Mutations in a nanobody designed against a bacterial anti-sigma B factor antagonist

The starting design was a nanobody modelled against a largely helical face of a bacterial anti-sigma B factor antagonist, which it met with all three CDR loops and part of its framework. All structures and effects on binding described here were computed rather than measured.

Target sequence: MGTQNRLAITEDLTIYHAMEQKERLVAALEMADGLELDLSQVGEIDTAGLQLLILVKREAARRDKALSIVAHSPAVRQTLDFCNLAAFFGDPVVITAHEQR

Starting nanobody: EVQLVESGGGLVQPGRSLTLSCAASGFTASDYIMGWYRQAPGKQRELVAAITGGITIYADSVKGRFTISRDNAKNSIYLQMNSLRPEDTALYYCALKIIRGGGGGGLGKLYWGQGTQVTVSS

Residues are numbered sequentially along each chain, not by an antibody scheme. Binder residues Ile33, Tyr37, Ala95, Lys97 and Leu110 gathered around target Phe82. CDR2 lay along the target helix carrying Gln51, Ile54, Leu55 and Arg58, while binder Asp31 and Ile99 sat by target Asp46.

The first design combined Thr52→Leu and Ile57→Trp in CDR2. Thr52 had hydrogen-bonded to target Gln51, and Ile57 had rested against target Ile54, Cys83 and Leu85. Compared with the start, the pair was predicted to reduce affinity greatly, and it was dropped. No reliable bound arrangement emerged. The lost hydroxyl or the added bulk could have been responsible.

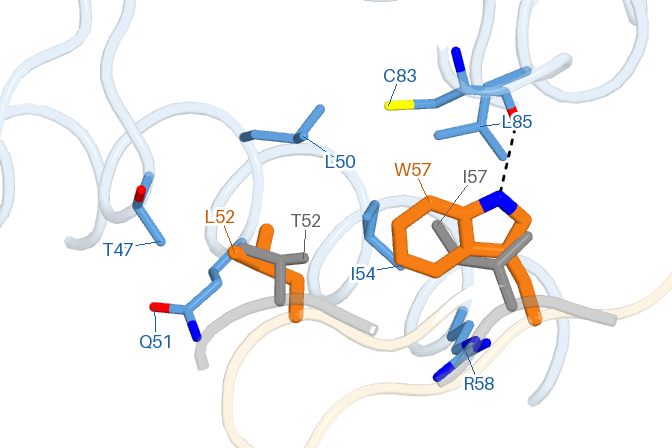
Thr52→Leu and Ile57→Trp near target Gln51, Ile54, Cys83 and Leu85, with old side chains gray, new ones orange and target residues blue. Dashes in these pictures mark polar contacts in a single prediction; the text counts only contacts that most of the models share.

Gly101→His and Gly103→His changed CDR3 glycines that had grazed target Asp46 and Glu44, respectively. Predicted binding was judged about equivalent, and the start remained the running best. His101 hydrogen-bonded to Glu44 and lay against Asp46, while His103 made no lasting contact. The new polar contacts may only have repaid the cost of displacing water.

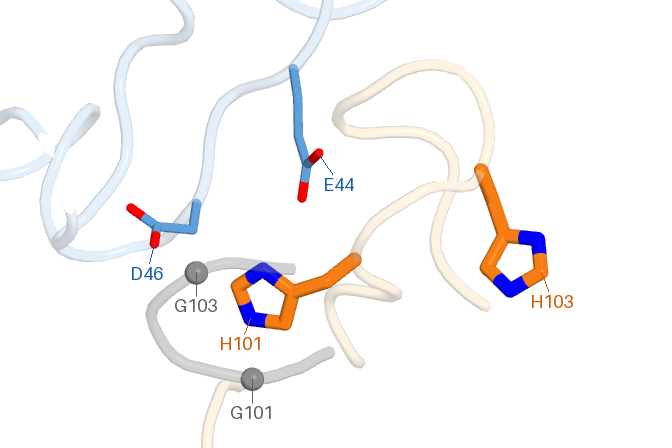
Gly101→His and Gly103→His near target Glu44 and Asp46, with the old binder laid onto the new pose.

Ile57→Phe alone altered the contact with target Ile54, Cys83 and Leu85. It seemed to hurt modelled binding severely and was not kept. The binder could not be placed with confidence, suggesting that a ring fitted poorly here even though it was hydrophobic.

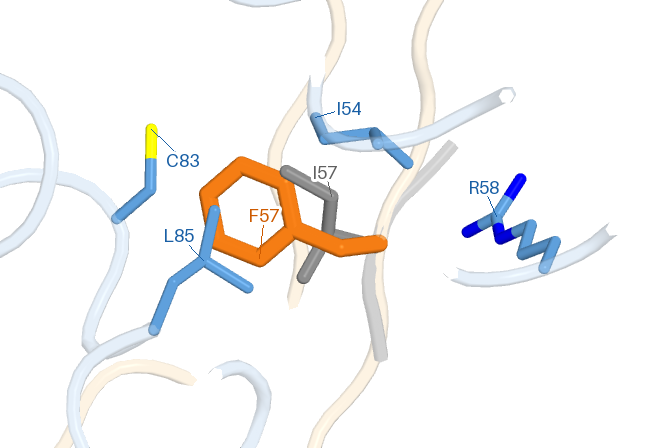
Ile57→Phe laid onto the earlier pose, near target Ile54, Arg58, Cys83 and Leu85.

Lys97→Arg and Gly103→Tyr came together in CDR3, where Lys97 had leaned on target Phe82 and Gly103 had brushed target Glu44. The complex was expected to form less readily, and both were discarded. With no dependable pose, the loss could not be assigned to either mutation.

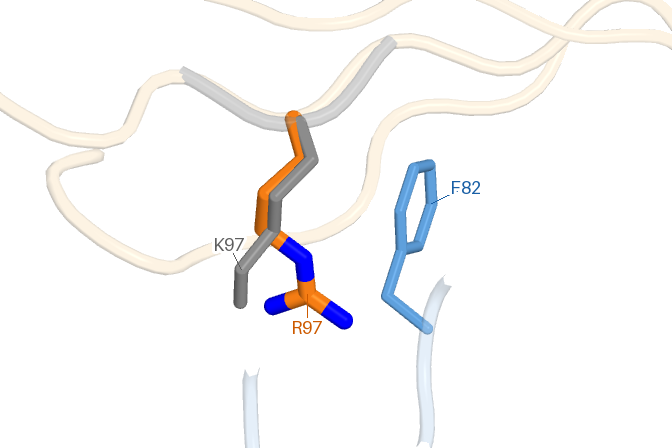
Lys97→Arg laid onto the earlier pose, beside target Phe82.

Gly106→Lys replaced a CDR3 residue that had no persistent contact with the target. It was predicted to reduce affinity sharply relative to the running best and was dropped. No convincing complex was obtained. Contacts did not explain this, although the loop may have needed glycine's flexibility or small size.

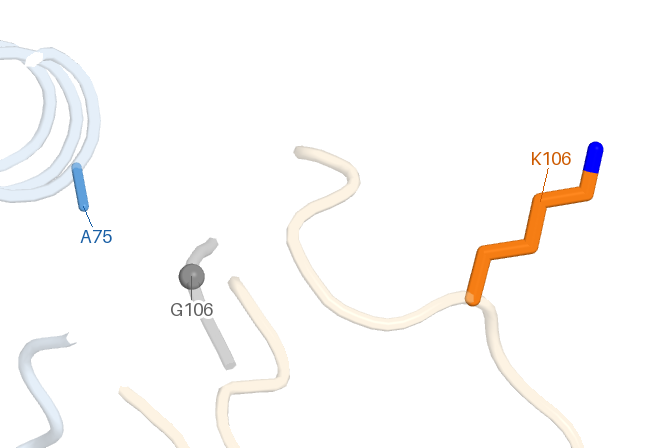
Gly106→Lys laid onto the earlier pose, near target Ala75.

Ile33→Lys changed the CDR1 residue lying against target Thr47, Phe82 and Cys83. Its computed binding was judged far worse, and it was set aside. The binder found no reliable placement, plausibly because burying a charge in this mostly nonpolar patch was costly.

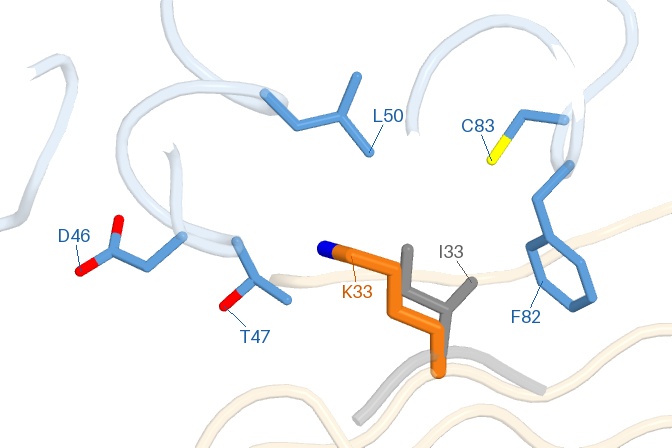
Ile33→Lys laid onto the earlier pose, near target Thr47, Leu50, Phe82 and Cys83.

Ile33→Leu altered the same contact with target Thr47, Phe82 and Cys83. It seemed to help predicted binding, and this design became the running best. Leu33 kept Thr47 and Phe82 and reached target Leu50 in place of Cys83, while binder Ile57 lost touch with target Ile54. Moving the branch point outward probably improved the fit while keeping the side chain nonpolar.

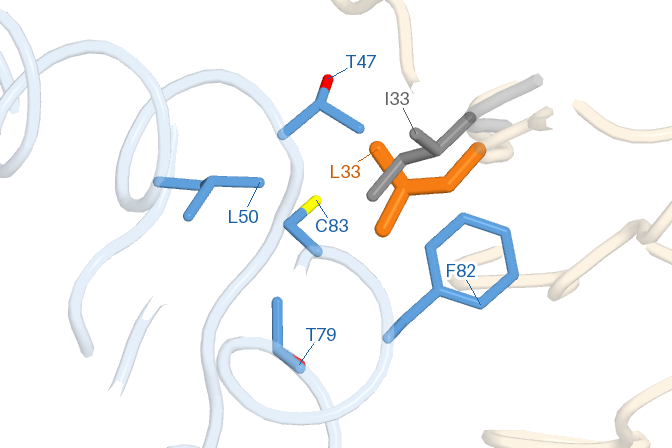
Ile33→Leu among target Thr47, Leu50, Thr79, Phe82 and Cys83.

Ile57→Tyr was made in the Leu33 design, where Ile57 touched target Cys83 and Leu85. The complex was expected to form much less readily, so isoleucine stayed. As in the designs with tryptophan or phenylalanine here, the pose was uncertain, pointing to a site too tight for aromatic rings.

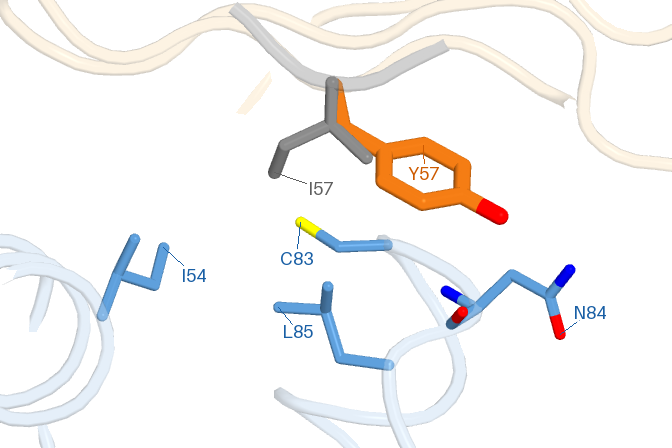
Ile57→Tyr laid onto the earlier pose, near target Ile54, Cys83, Asn84 and Leu85.

Lys97→Tyr replaced the lysine resting on target Phe82. It was predicted to enhance affinity and was carried forward with Leu33. Tyr97 lay against target Gln78, Thr79 and Phe82 and hydrogen-bonded to Gln78 and Thr79. Binder Ile99 also reached target Thr47, binder Leu107 met target Pro74, and the backbone of binder Gly108 bonded to Gln78. An uncharged residue here may have seated CDR3 more closely along the helix.

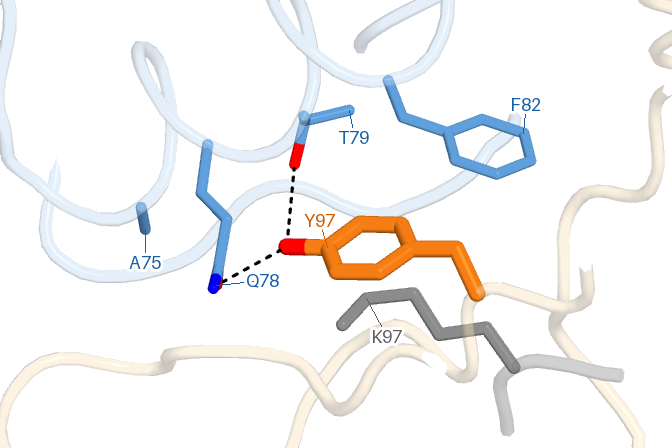
Lys97→Tyr beside target Ala75, Gln78, Thr79 and Phe82.

Tyr97→Trp then enlarged the ring engaging target Gln78, Thr79 and Phe82. Modelled binding was judged far worse, and the running best was unchanged. Trp97 still touched Thr79 and Phe82 but lacked the hydrogen bonds. Binder Leu107 picked up Gln78, and binder Leu33 exchanged target Thr47 and Leu50 for Cys83. The larger ring probably disturbed the neighbouring packing.

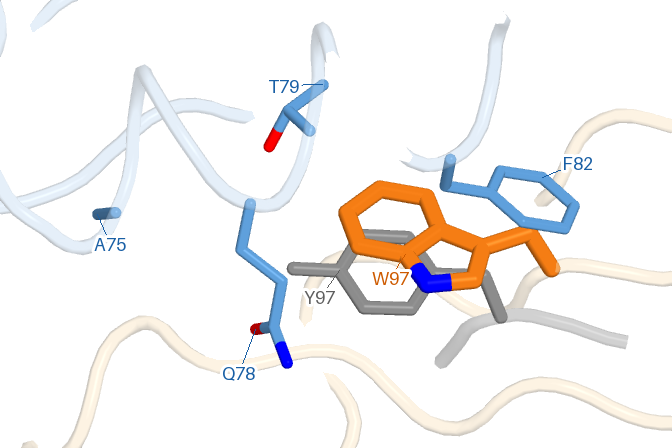
Tyr97→Trp beside target Ala75, Gln78, Thr79 and Phe82.

Leu33→Met changed the side chain touching target Thr47, Leu50 and Phe82. It seemed to hurt computed binding and was not retained. Met33 kept Leu50 and Phe82 but traded Thr47 for target Cys83, and binder Thr52 lost its hydrogen bond to target Gln51. The longer, unbranched chain may have shifted the binder on this helix.

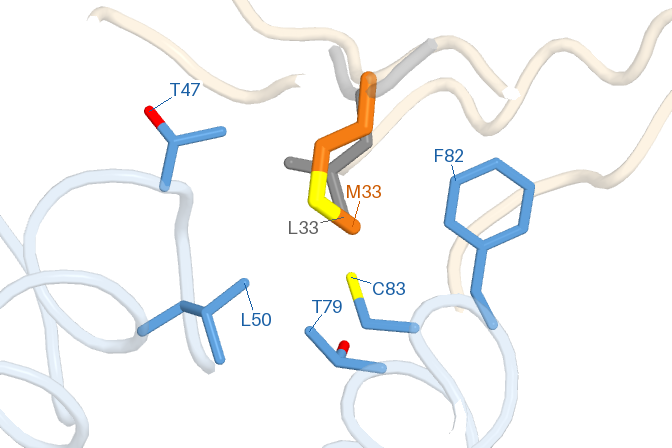
Leu33→Met among target Thr47, Leu50, Thr79, Phe82 and Cys83.

Thr52→Asn and Gly53→Pro were paired in CDR2. Thr52 had touched and hydrogen-bonded to target Gln51, which Gly53 only skimmed. The complex was expected to form far less readily, and neither was kept. No trustworthy pose resulted. Asparagine may have misplaced the hydrogen bond, or proline may have distorted the loop.

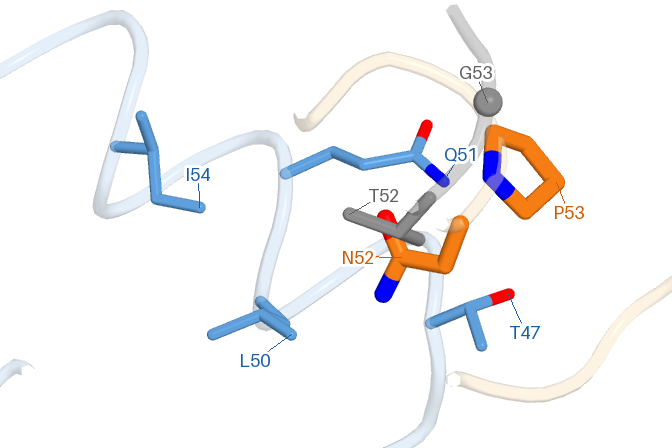
Thr52→Asn and Gly53→Pro laid onto the earlier pose, near target Thr47, Leu50, Gln51 and Ile54.

Tyr97→Leu and Ile99→Thr were paired in CDR3. Tyr97 had engaged target Gln78, Thr79 and Phe82, and Ile99 had touched target Asp46 and Thr47. Together they were predicted to enhance affinity, and both entered the running best. Leu97 lay against Gln78 and Phe82, Thr99 kept only Asp46, and binder Leu107 gained Gln78. Tyrosine's hydrogen bonds were thus dispensable in this setting. Leucine may have fitted Phe82 well, and threonine may have suited the charged Asp46, but their contributions were not separated.

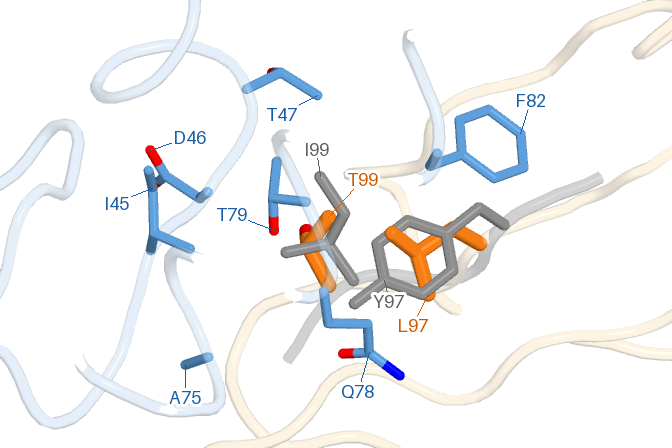
Tyr97→Leu and Ile99→Thr near target Asp46, Thr47, Gln78, Thr79 and Phe82.

Gly106→Leu changed a glycine that by then lightly touched target Gly43, Glu44 and Ala75. Predicted binding was judged worse, and glycine was retained. Leu106 found no stable partner, and neighbouring Leu107 lost target Pro74, Ala75 and Gln78, although binder Leu33 gained target Cys83 and binder Thr52 gained target Thr47. As with lysine, a side chain here probably changed the loop's shape.

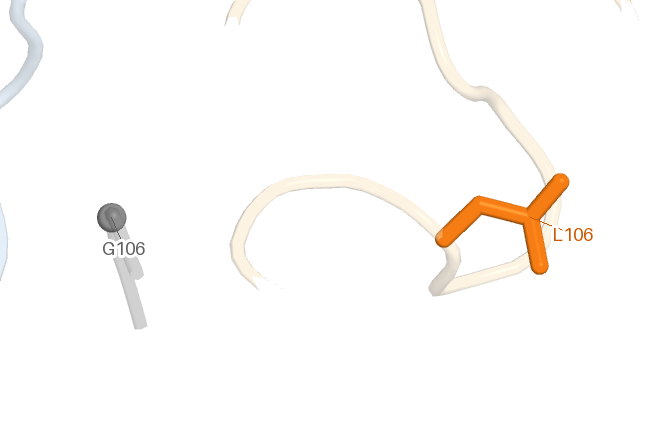
Gly106→Leu, with the old binder laid onto the new pose and no target residue close enough to draw.

Thr56→Phe altered a CDR2 residue then in marginal contact with target Arg58. It seemed to matter little for modelled binding and was not carried forward. Phe56 likewise only grazed Arg58, suggesting that the side chain lay mostly outside the interface.

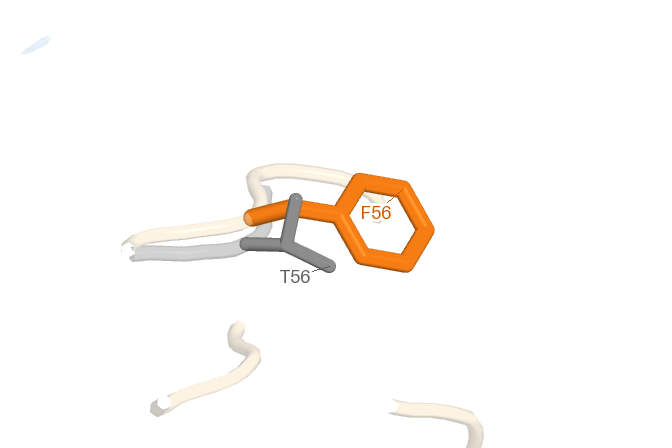
Thr56→Phe, with no target residue close enough to draw.

Ala95→Asp and Gly108→Glu placed acidic residues in CDR3. Ala95 had sat against target Phe82, and the Gly108 backbone had hydrogen-bonded to target Gln78. The complex was expected to form much less readily, and the pair was dropped. No reliable pose was found. A buried charge beside Phe82 was a plausible cause, but so was the loss of glycine.

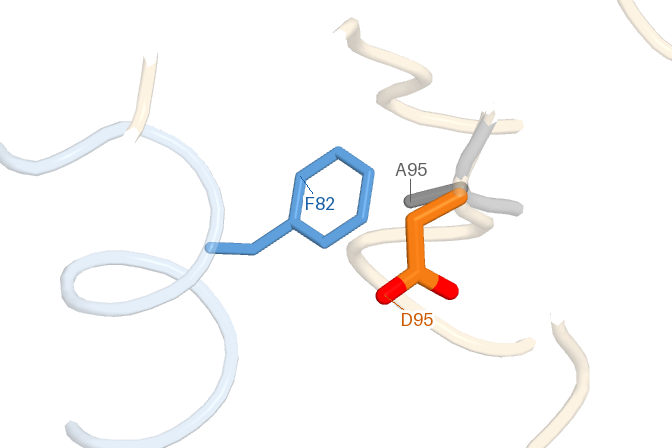
Ala95→Asp laid onto the earlier pose, beside target Phe82.

The best design overall differed from the start by Ile33→Leu, Lys97→Leu and Ile99→Thr. It was predicted to bind far better than the start, with a confidently modelled interface that included a salt bridge between binder Arg100 and target Asp46.

Final nanobody: EVQLVESGGGLVQPGRSLTLSCAASGFTASDYLMGWYRQAPGKQRELVAAITGGITIYADSVKGRFTISRDNAKNSIYLQMNSLRPEDTALYYCALLITRGGGGGGLGKLYWGQGTQVTVSS

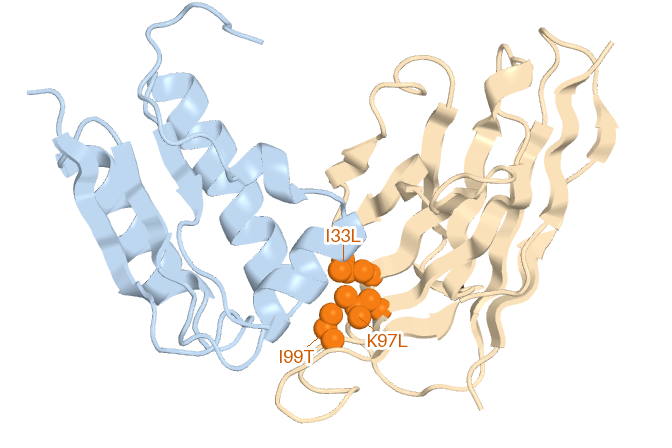
The final complex, with the target pale blue, the binder pale orange and the side chains that differ from the start as orange spheres.

The predictions favored an uncharged, largely nonpolar surround for target Phe82, formed by binder Leu33, Tyr37, Ala95, Leu97 and Leu110, with Tyr37 also bonding to its backbone. Leucine was the best residue tried at position 33. At 97, tyrosine improved on lysine, and leucine paired with Thr99 did better still. Binder Leu47, Ile55 and Ile57 extended the aliphatic surface over target Cys83 to Leu85 and the helix carrying Ile54. Among the polar contacts, the best design kept binder Thr52 bonded to target Gln51, Asp31 bonded to target Thr47, Thr99 and Arg100 beside target Asp46, and the Gly108 backbone bonded to target Gln78, with Leu107 lying along that same helix.

The predictions disfavored aromatic rings at binder position 57, tryptophan at 97, lysine or methionine at 33, and lysine or leucine in place of Gly106. Changes at 52 and 53, arginine at 97 and acidic residues at 95 and 108 also warranted caution, although each was seen only alongside another mutation.